# A two-helix minibinder against an ESAT-6-like protein

The target, an ESAT-6-like protein from Actinoplanes: MANDGVLLVNFESLRGAGANIAKAISSLQQQLSDLERDSKRLVESWDGEAQAAYYARQEVWRSSANDLTNILQNIKSAVDQSADDYVNTEKQATARFQ

The starting binder, 86 residues long: MSRRLLRAFRKQIEQALEILDLFQDDQAEVLARFEERKESDSSSSDDLEEYSRLVEKFIESVEDLKGKLRKILRFVERAIEEEEEE

A model of the two together, with the target as the first chain:
């Protein structure tokens, strides 16, 4: 059945993972920018249709990266709120000794 | 944490994993297209080599982030299962 100790460890694990994820997103965003910059030199000799198709793909990448950032910010907020709620519930339970 | 919050959390993690899969698949395809064109333009060989290294680093970073998200997903799924037994 449910284990209170395991649940507590899960919340602290989630909070730490959230911070690590934020760092990883920042790194991925920088790497994506570097890829976009370097690829421009490679596609400059392509015909107009191929070049336009590649840039359209980059726009999808940029939009998806923004979506990913928003999703992971929401995950961090949910983790922080859940951890705060758990602490408050534990304080209330400790104050009761019936 | 409420059951509703846990399920919303799981859905968001799954969406993030889908986006990361897209990054991997599309970057691999793009690199292959650049390599095809390398044979007709030898003057861009150094640029392609540098781009290839950036792609490799990007894919490694994506795999690392997917690993972190899968660990969180496992915790969330266990928490949902524990709530459903009550």
């Amino acid at each position: 059945m449910a284990n209170d100790g395991v649940l507590l460890v899960n919340f602290e694990s989630l909070r730490g993972a959230g911070a690590n994820i934020a760092k990883a997103i920042s790194s991925l965003q920088q790497q994506l920018s570097d890829l976009e910059r370097d690829s421009k030199r490679l596609v400059e000799s392509w015909d107009g249709e191929a070049q336009a198709a590649y840039y359209a793909r980059q726009e999808v990448w940029r939009s998806s990266a923004n979506d990913l950032t928003n999703i992971l910010q929401n995950i961090k907020s949910a983790v922080d709120q859940s951890a705060d709620d758990y602490v408050n519930t534990e304080k209330q339970a400790t104050a009761r000794f019936q | 944490m409420s059951r509703r919050l846990l399920r919303a959390f799981r859905k968001q993690i799954e969406q993030a994993l889908e986006i990361l899969d897209l990054f991997q698949d599309d970057q691999a395809e793009v690199l292959a297209r650049f390599e095809e064109r390398k044979e007709s333009d030898s003057s861009s060989s150094d640029d392609l080599e540098e781009y290839s290294r950036l792609v490799e680093k990007f894919i490694e970073s994506v795999e690392d982030l997917k690993g972190k998200l899968r660990k969180i997903l496992r915790f969330v799924e266990r928490a949902i299962e524990e709530e459903e037994e009550e």

The site runs along the target's two helices. It is largely hydrophobic, from L42 and W46 near the connecting loop, past L35 and W61, to L68 and I75, with charged D38, R41 and R57 alongside. The binder lays its own two helices against this surface. All structures and binding changes here are computational predictions, not observations.

Every change is made in the binder, on the running best, which begins as the starting design.

## Variant 1

Changing S to V at position 44 and V to I at 55 is predicted to impair binding. Loop position 44 makes no steady contact either way, and 55 only grazes target L35. Further off, binder F34 loses target L42, V43 and Y54, so the cost may be indirect.

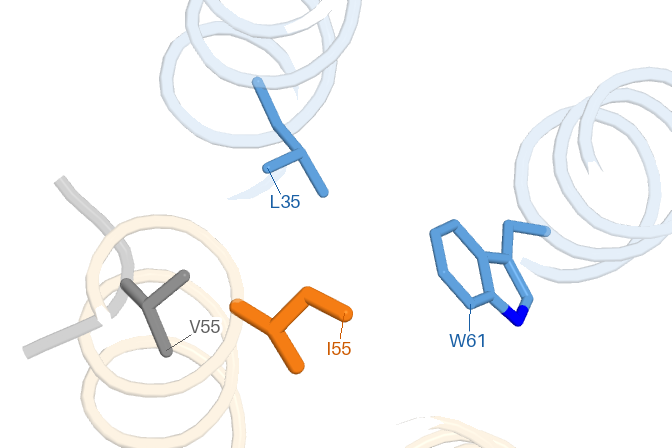
V to I at position 55 near target L35 and W61, with the old side chain gray, the new one orange and target residues blue. In every panel, a dashed line is a polar contact in that particular model; the description keeps to bonds found in a majority of the models.

## Variant 2

With L to F at position 20 and L to Q at 69, predicted binding is severely impaired. The leucines lay against target L68 and L72, respectively, and the variant cannot be placed reliably. A polar amide plausibly suits that greasy surface poorly, but the two changes cannot be separated.

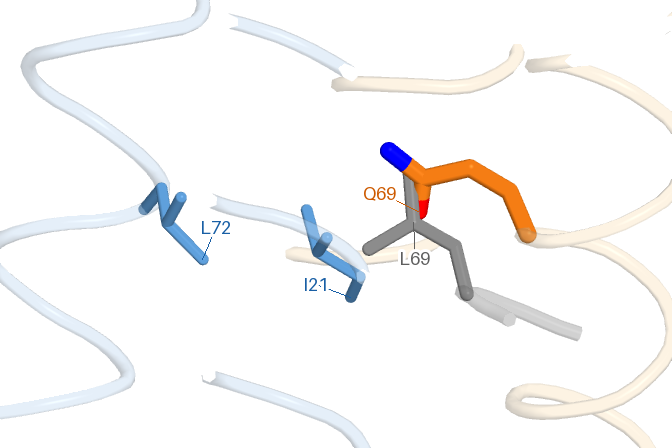
L to Q at position 69, with target I21 and L72.

## Variant 3

D to E at position 26 and F to L at 34 are predicted to impair binding greatly. Position 26 shifts from target W61 to R57. The phenylalanine covered target S39, L42, V43, W46 and Y54, whereas leucine just brushes W46. Emptying that pocket is the likelier cause.

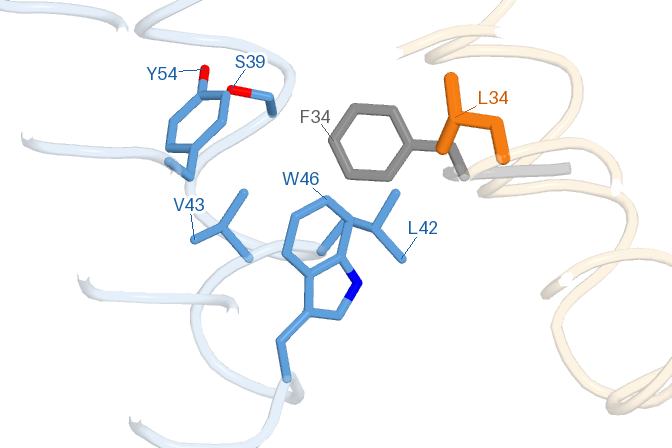
F to L at position 34, with target S39, L42, V43, W46 and Y54.

## Variant 4

This variant takes D to N at position 47 and L to I at 54, and is predicted to impair binding. Neutral asparagine still meets target L42 but gives up the salt bridge to R41. Isoleucine keeps target D34, L35 and D38, so I suspect the lost charge, though branching could also alter the fit.

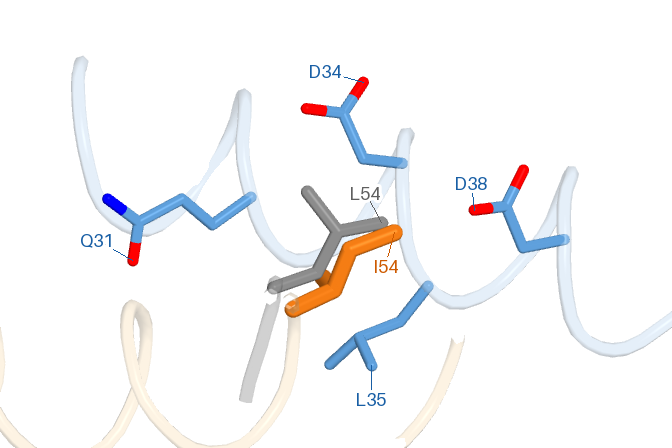
L to I at position 54, with target Q31, D34, L35 and D38.

## Variant 5

Together, R to H at position 37, Y to K at 51 and L to A at 69 are predicted to impair binding drastically. No dependable pose emerges. The original residues covered target W46, the L35 to L42 stretch, and L72, respectively, so the variant probably strips packing from several places at once.

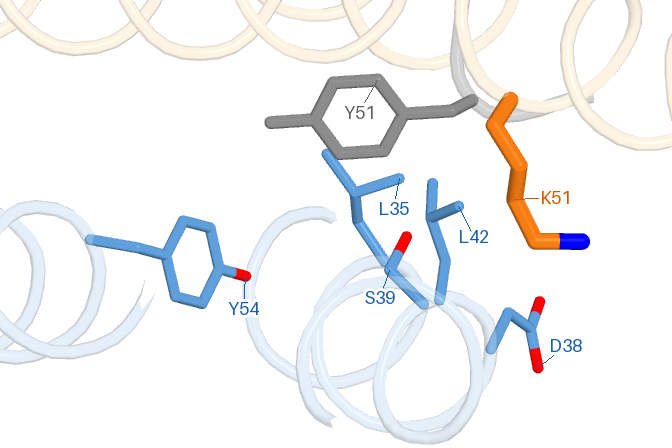
Y to K at position 51, with target L35, D38, S39, L42 and Y54.

## Variant 6

For L to M at position 54 and F to V at 58, the prediction is impaired binding. Methionine lets go of target D34. The ring at 58 spanned target L28, L32 and L35, while valine reaches only Q31 and L32. Binder V62 picks up L28, apparently without making up the difference.

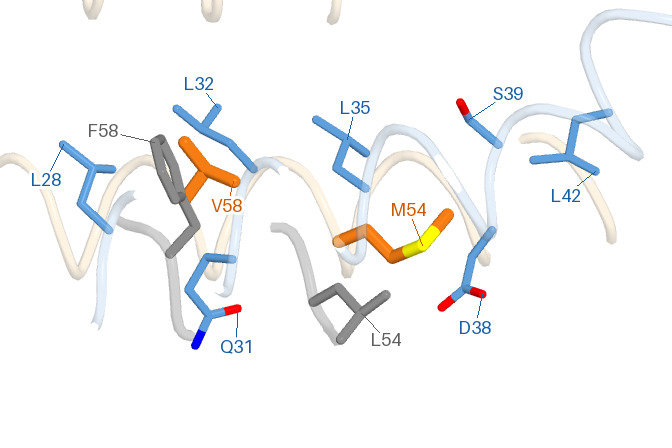
F to V at position 58 and L to M at 54, with target L28, Q31, L32, L35 and D38.

## Variant 7

F to I at position 23, E to P at 50 and K to R at 68 are predicted to impair binding sharply. Of target W61, S64, A65 and L68, position 23 retains only S64, and arginine hardly reaches target N20. Proline removes an acid near target D38, but lacks a backbone NH and may disrupt the second helix.

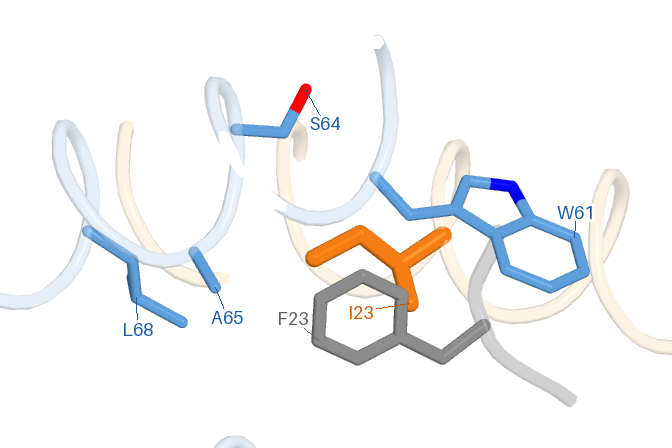
F to I at position 23, with target W61, S64, A65 and L68.

## Variant 8

Changing Q to N at position 12 and E to I at 85 leaves predicted binding about the same. The shorter amide keeps target I75 and adds I71, while 85 stays clear of the interface. An extra contact need not bring a gain, and neither change is kept.

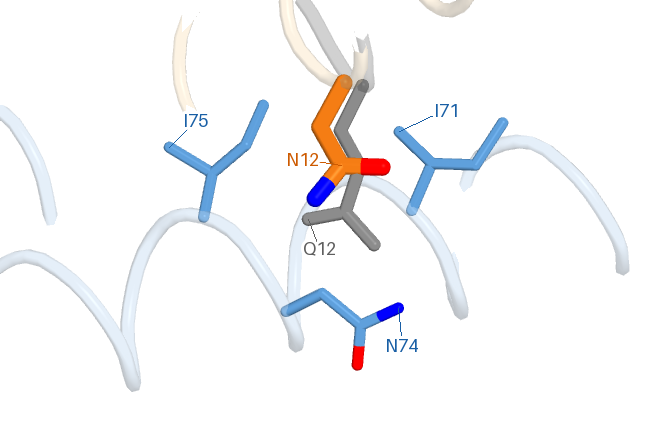
Q to N at position 12, with target I71, N74 and I75.

## Variant 9

D to A at position 26 with S to P at 44 is predicted to impair binding heavily. Alanine still touches target W61, and 44 has no steady partner. Binder F34, however, loses target V43 and Y54, as in variant 1. Both variants replace the loop serine, hinting that the loop helps seat this ring.

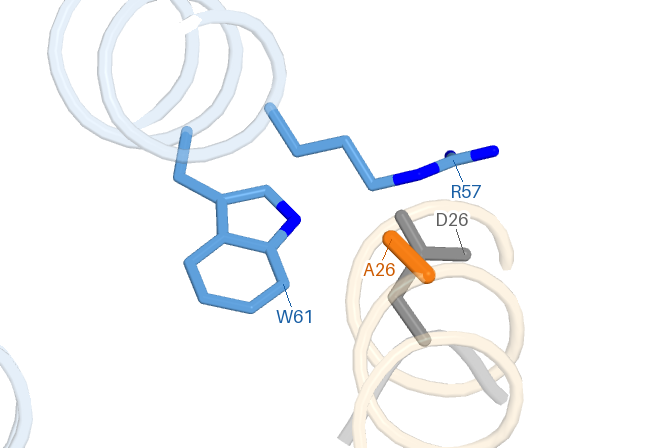
D to A at position 26, with target R57 and W61.

## Variant 10

Here Q to V at position 12, F to H at 75 and E to V at 82 are predicted to impair binding. Valine at 12 keeps target I75, and 82 remains out of contact. Histidine trades target N10 for L14 and a hydrogen bond to S13. These contacts do not clearly explain the loss.

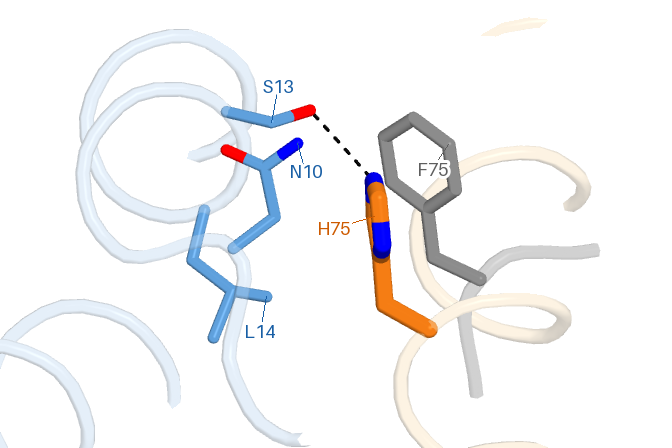
F to H at position 75, with target N10, S13 and L14.

## Variant 11

Predicted binding is badly impaired by R to I at position 37, D to Y at 41 and S to M at 61. The placement becomes too uncertain to read. Arginine had rested on target W46, and serine had hydrogen-bonded to target Q31, a role methionine cannot readily fill. Position 41 had no steady partner, and any of the three could contribute.

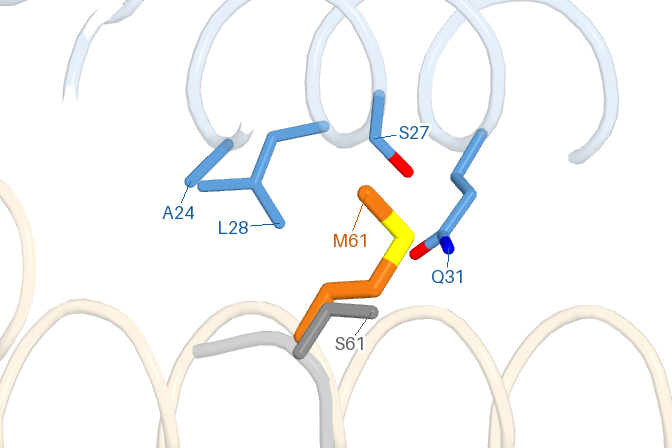
S to M at position 61, overlaid on the earlier pose, with target A24, S27, L28 and Q31.

## Variant 12

F to I at position 34 and L to R at 54 are predicted to impair binding greatly. Arginine gains a salt bridge to target D38, but isoleucine only skims target W46. This echoes variant 3, suggesting that an aliphatic side chain cannot fill the ring's pocket. The running best is still the starting design.

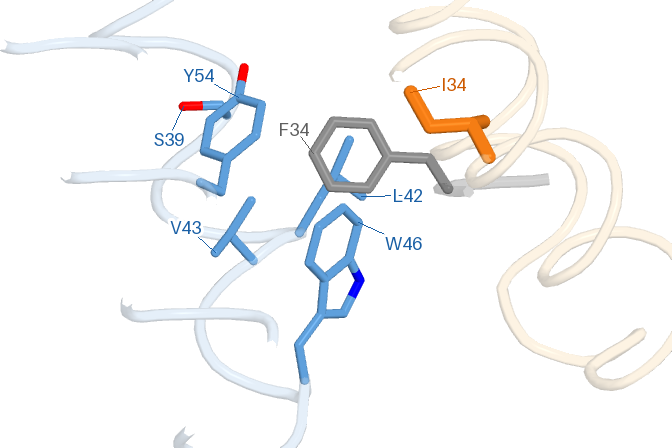
F to I at position 34, with target S39, L42, V43, W46 and Y54.

## Variant 13

F to L at position 9 and Q to D at 12 are predicted to improve binding. Leucine keeps target I75 and exchanges V79 for A78, while aspartate adds target I71. Asparagine added that contact without benefit in variant 8, so the leucine's fit or the new charge may matter more. Both changes enter the running best.

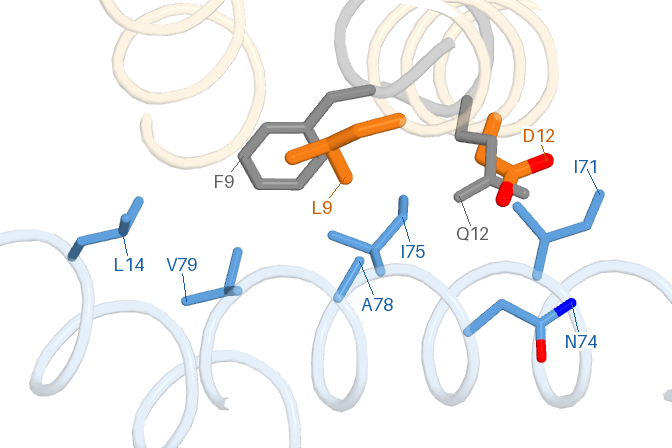
F to L at position 9 and Q to D at 12, with target I71, I75, A78 and V79.

## Variant 14

With L to Y at position 20 and Y to L at 51, the prediction is greatly impaired binding. Position 20 stays on target L68. Position 51 leaves target L35 and D38 for W46 and Y54, and binder D26 loses target W61. The tyrosine at 51 may be needed to hold the helices in register.

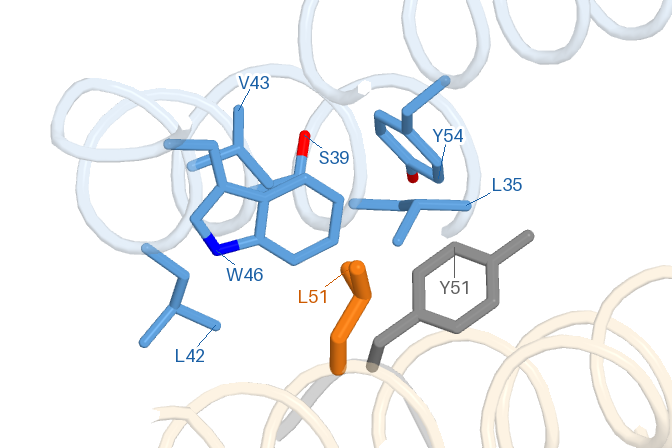
Y to L at position 51, with the old binder overlaid on the new pose, near target L35, S39, L42, W46 and Y54.

## Variant 15

Changing L to F at position 22 and F to L at 23 is predicted to improve binding. Position 22, previously without a steady partner, now lies on target V60 and S64. Leucine at 23 keeps target S64 and A65 and meets W61 in place of L68. Moving the ring seems to widen the packed surface, and the pair is carried forward.

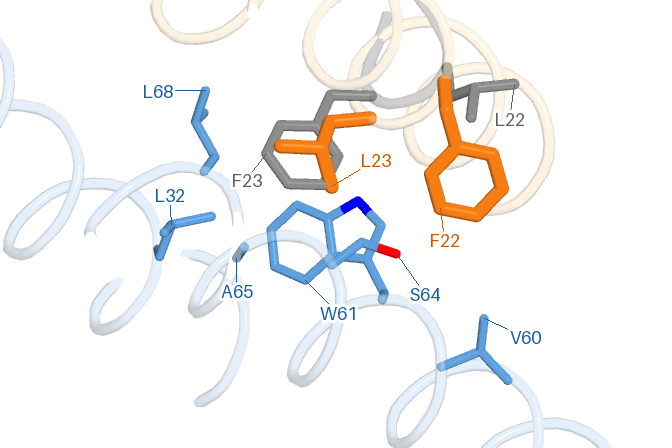
L to F at position 22 and F to L at 23, with target V60, W61, S64, A65 and L68.

## Variant 16

S to K at position 2 and D to Q at 26 make little difference to predicted binding. Position 2 stays off the target. In the running best, D26 touches target W61 and forms a salt bridge with R57, while glutamine offers just a hydrogen bond to R57. That seems an adequate substitute, but the variant is set aside.

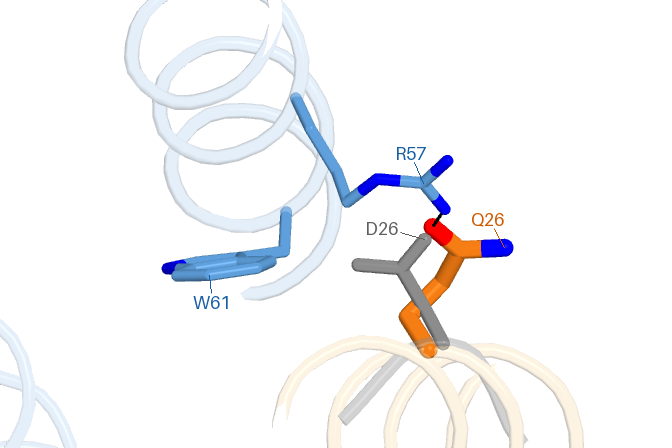
D to Q at position 26, with target R57 and W61.

## Variant 17

L to Y at position 20, D to L at 47 and F to Y at 75 leave predicted binding essentially unchanged. Position 20 adds target L72, and 75 moves from target F11 and L14 to N10 and S13. Leucine packs against target D38, R41 and L42, where aspartate had become marginal. Nothing is kept, but tolerance of tyrosine at 20 points toward position 51 as the trouble in variant 14.

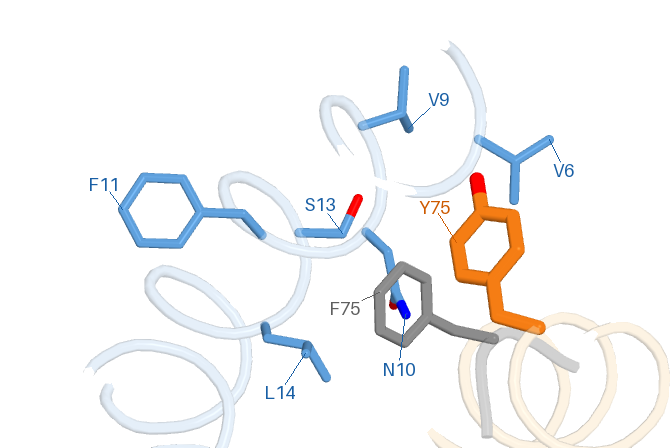
F to Y at position 75, with target N10, F11, S13 and L14.

## Variant 18

For D to N at position 12, R to K at 37 and K to V at 68, predicted binding holds about level. Each keeps its target partners: I71 and I75, W46, and N20, respectively. The charge at 12 therefore looks dispensable, and the running best stands.

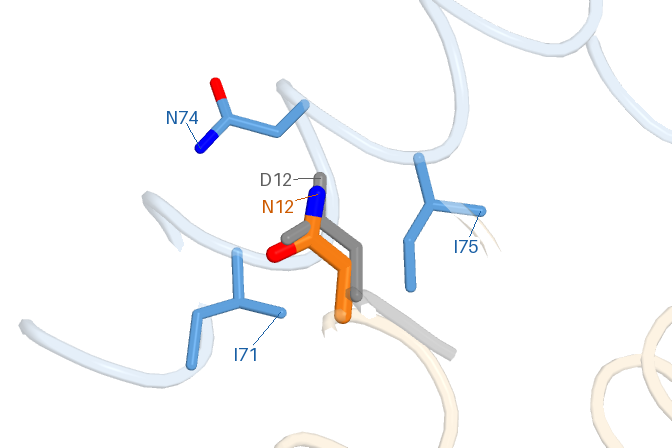
D to N at position 12, with target I71, N74 and I75.

## Variant 19

D to E at position 26, E to H at 50 and K to T at 68 are predicted to improve binding. The longer acid keeps the salt bridge to target R57 and adds a hydrogen bond to W61. Histidine removes a likely repulsion with target D38, and threonine rests on target A17 instead of N20. All three are kept, and none can be credited alone.

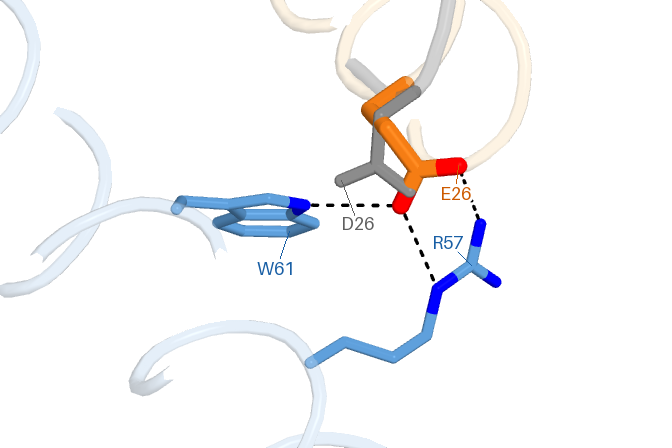
D to E at position 26, with target R57 and W61.

## What this target wants

The best design overall is variant 19, which also carries the changes of variants 13 and 15. It is predicted to bind far better than the start, with a confidently modelled interface.

Its sequence: MSRRLLRALRKDIEQALEILDFLQDEQAEVLARFEERKESDSSSSDDLEHYSRLVEKFIESVEDLKGTLRKILRFVERAIEEEEEE

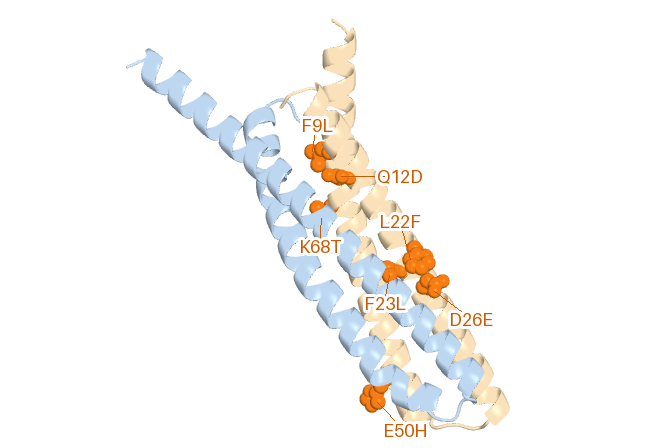
The final complex, with the target pale blue, the binder pale orange and side chains that differ from the start as orange spheres.

Since changes always came in groups, preferences at single positions are inferences. The predictions favor aromatic anchors at binder positions 34, 51 and 58, covering the target from L28 to W46. They favor phenylalanine at 22 with leucine at 23 around target W61, and leucines at 9, 54 and 69 on target I75, L35 and L72, respectively.

Among polar positions, they favor glutamate at binder 26 reaching target R57 and W61, serine at 61 facing target Q31, and no acid at 50 beside target D38. Binder positions 12, 68 and 75 accept some variety.

The predictions argue against shrinking the three anchors, replacing the leucine at 69 with a small or polar residue, putting proline in the second helix, or disturbing the loop serine at 44.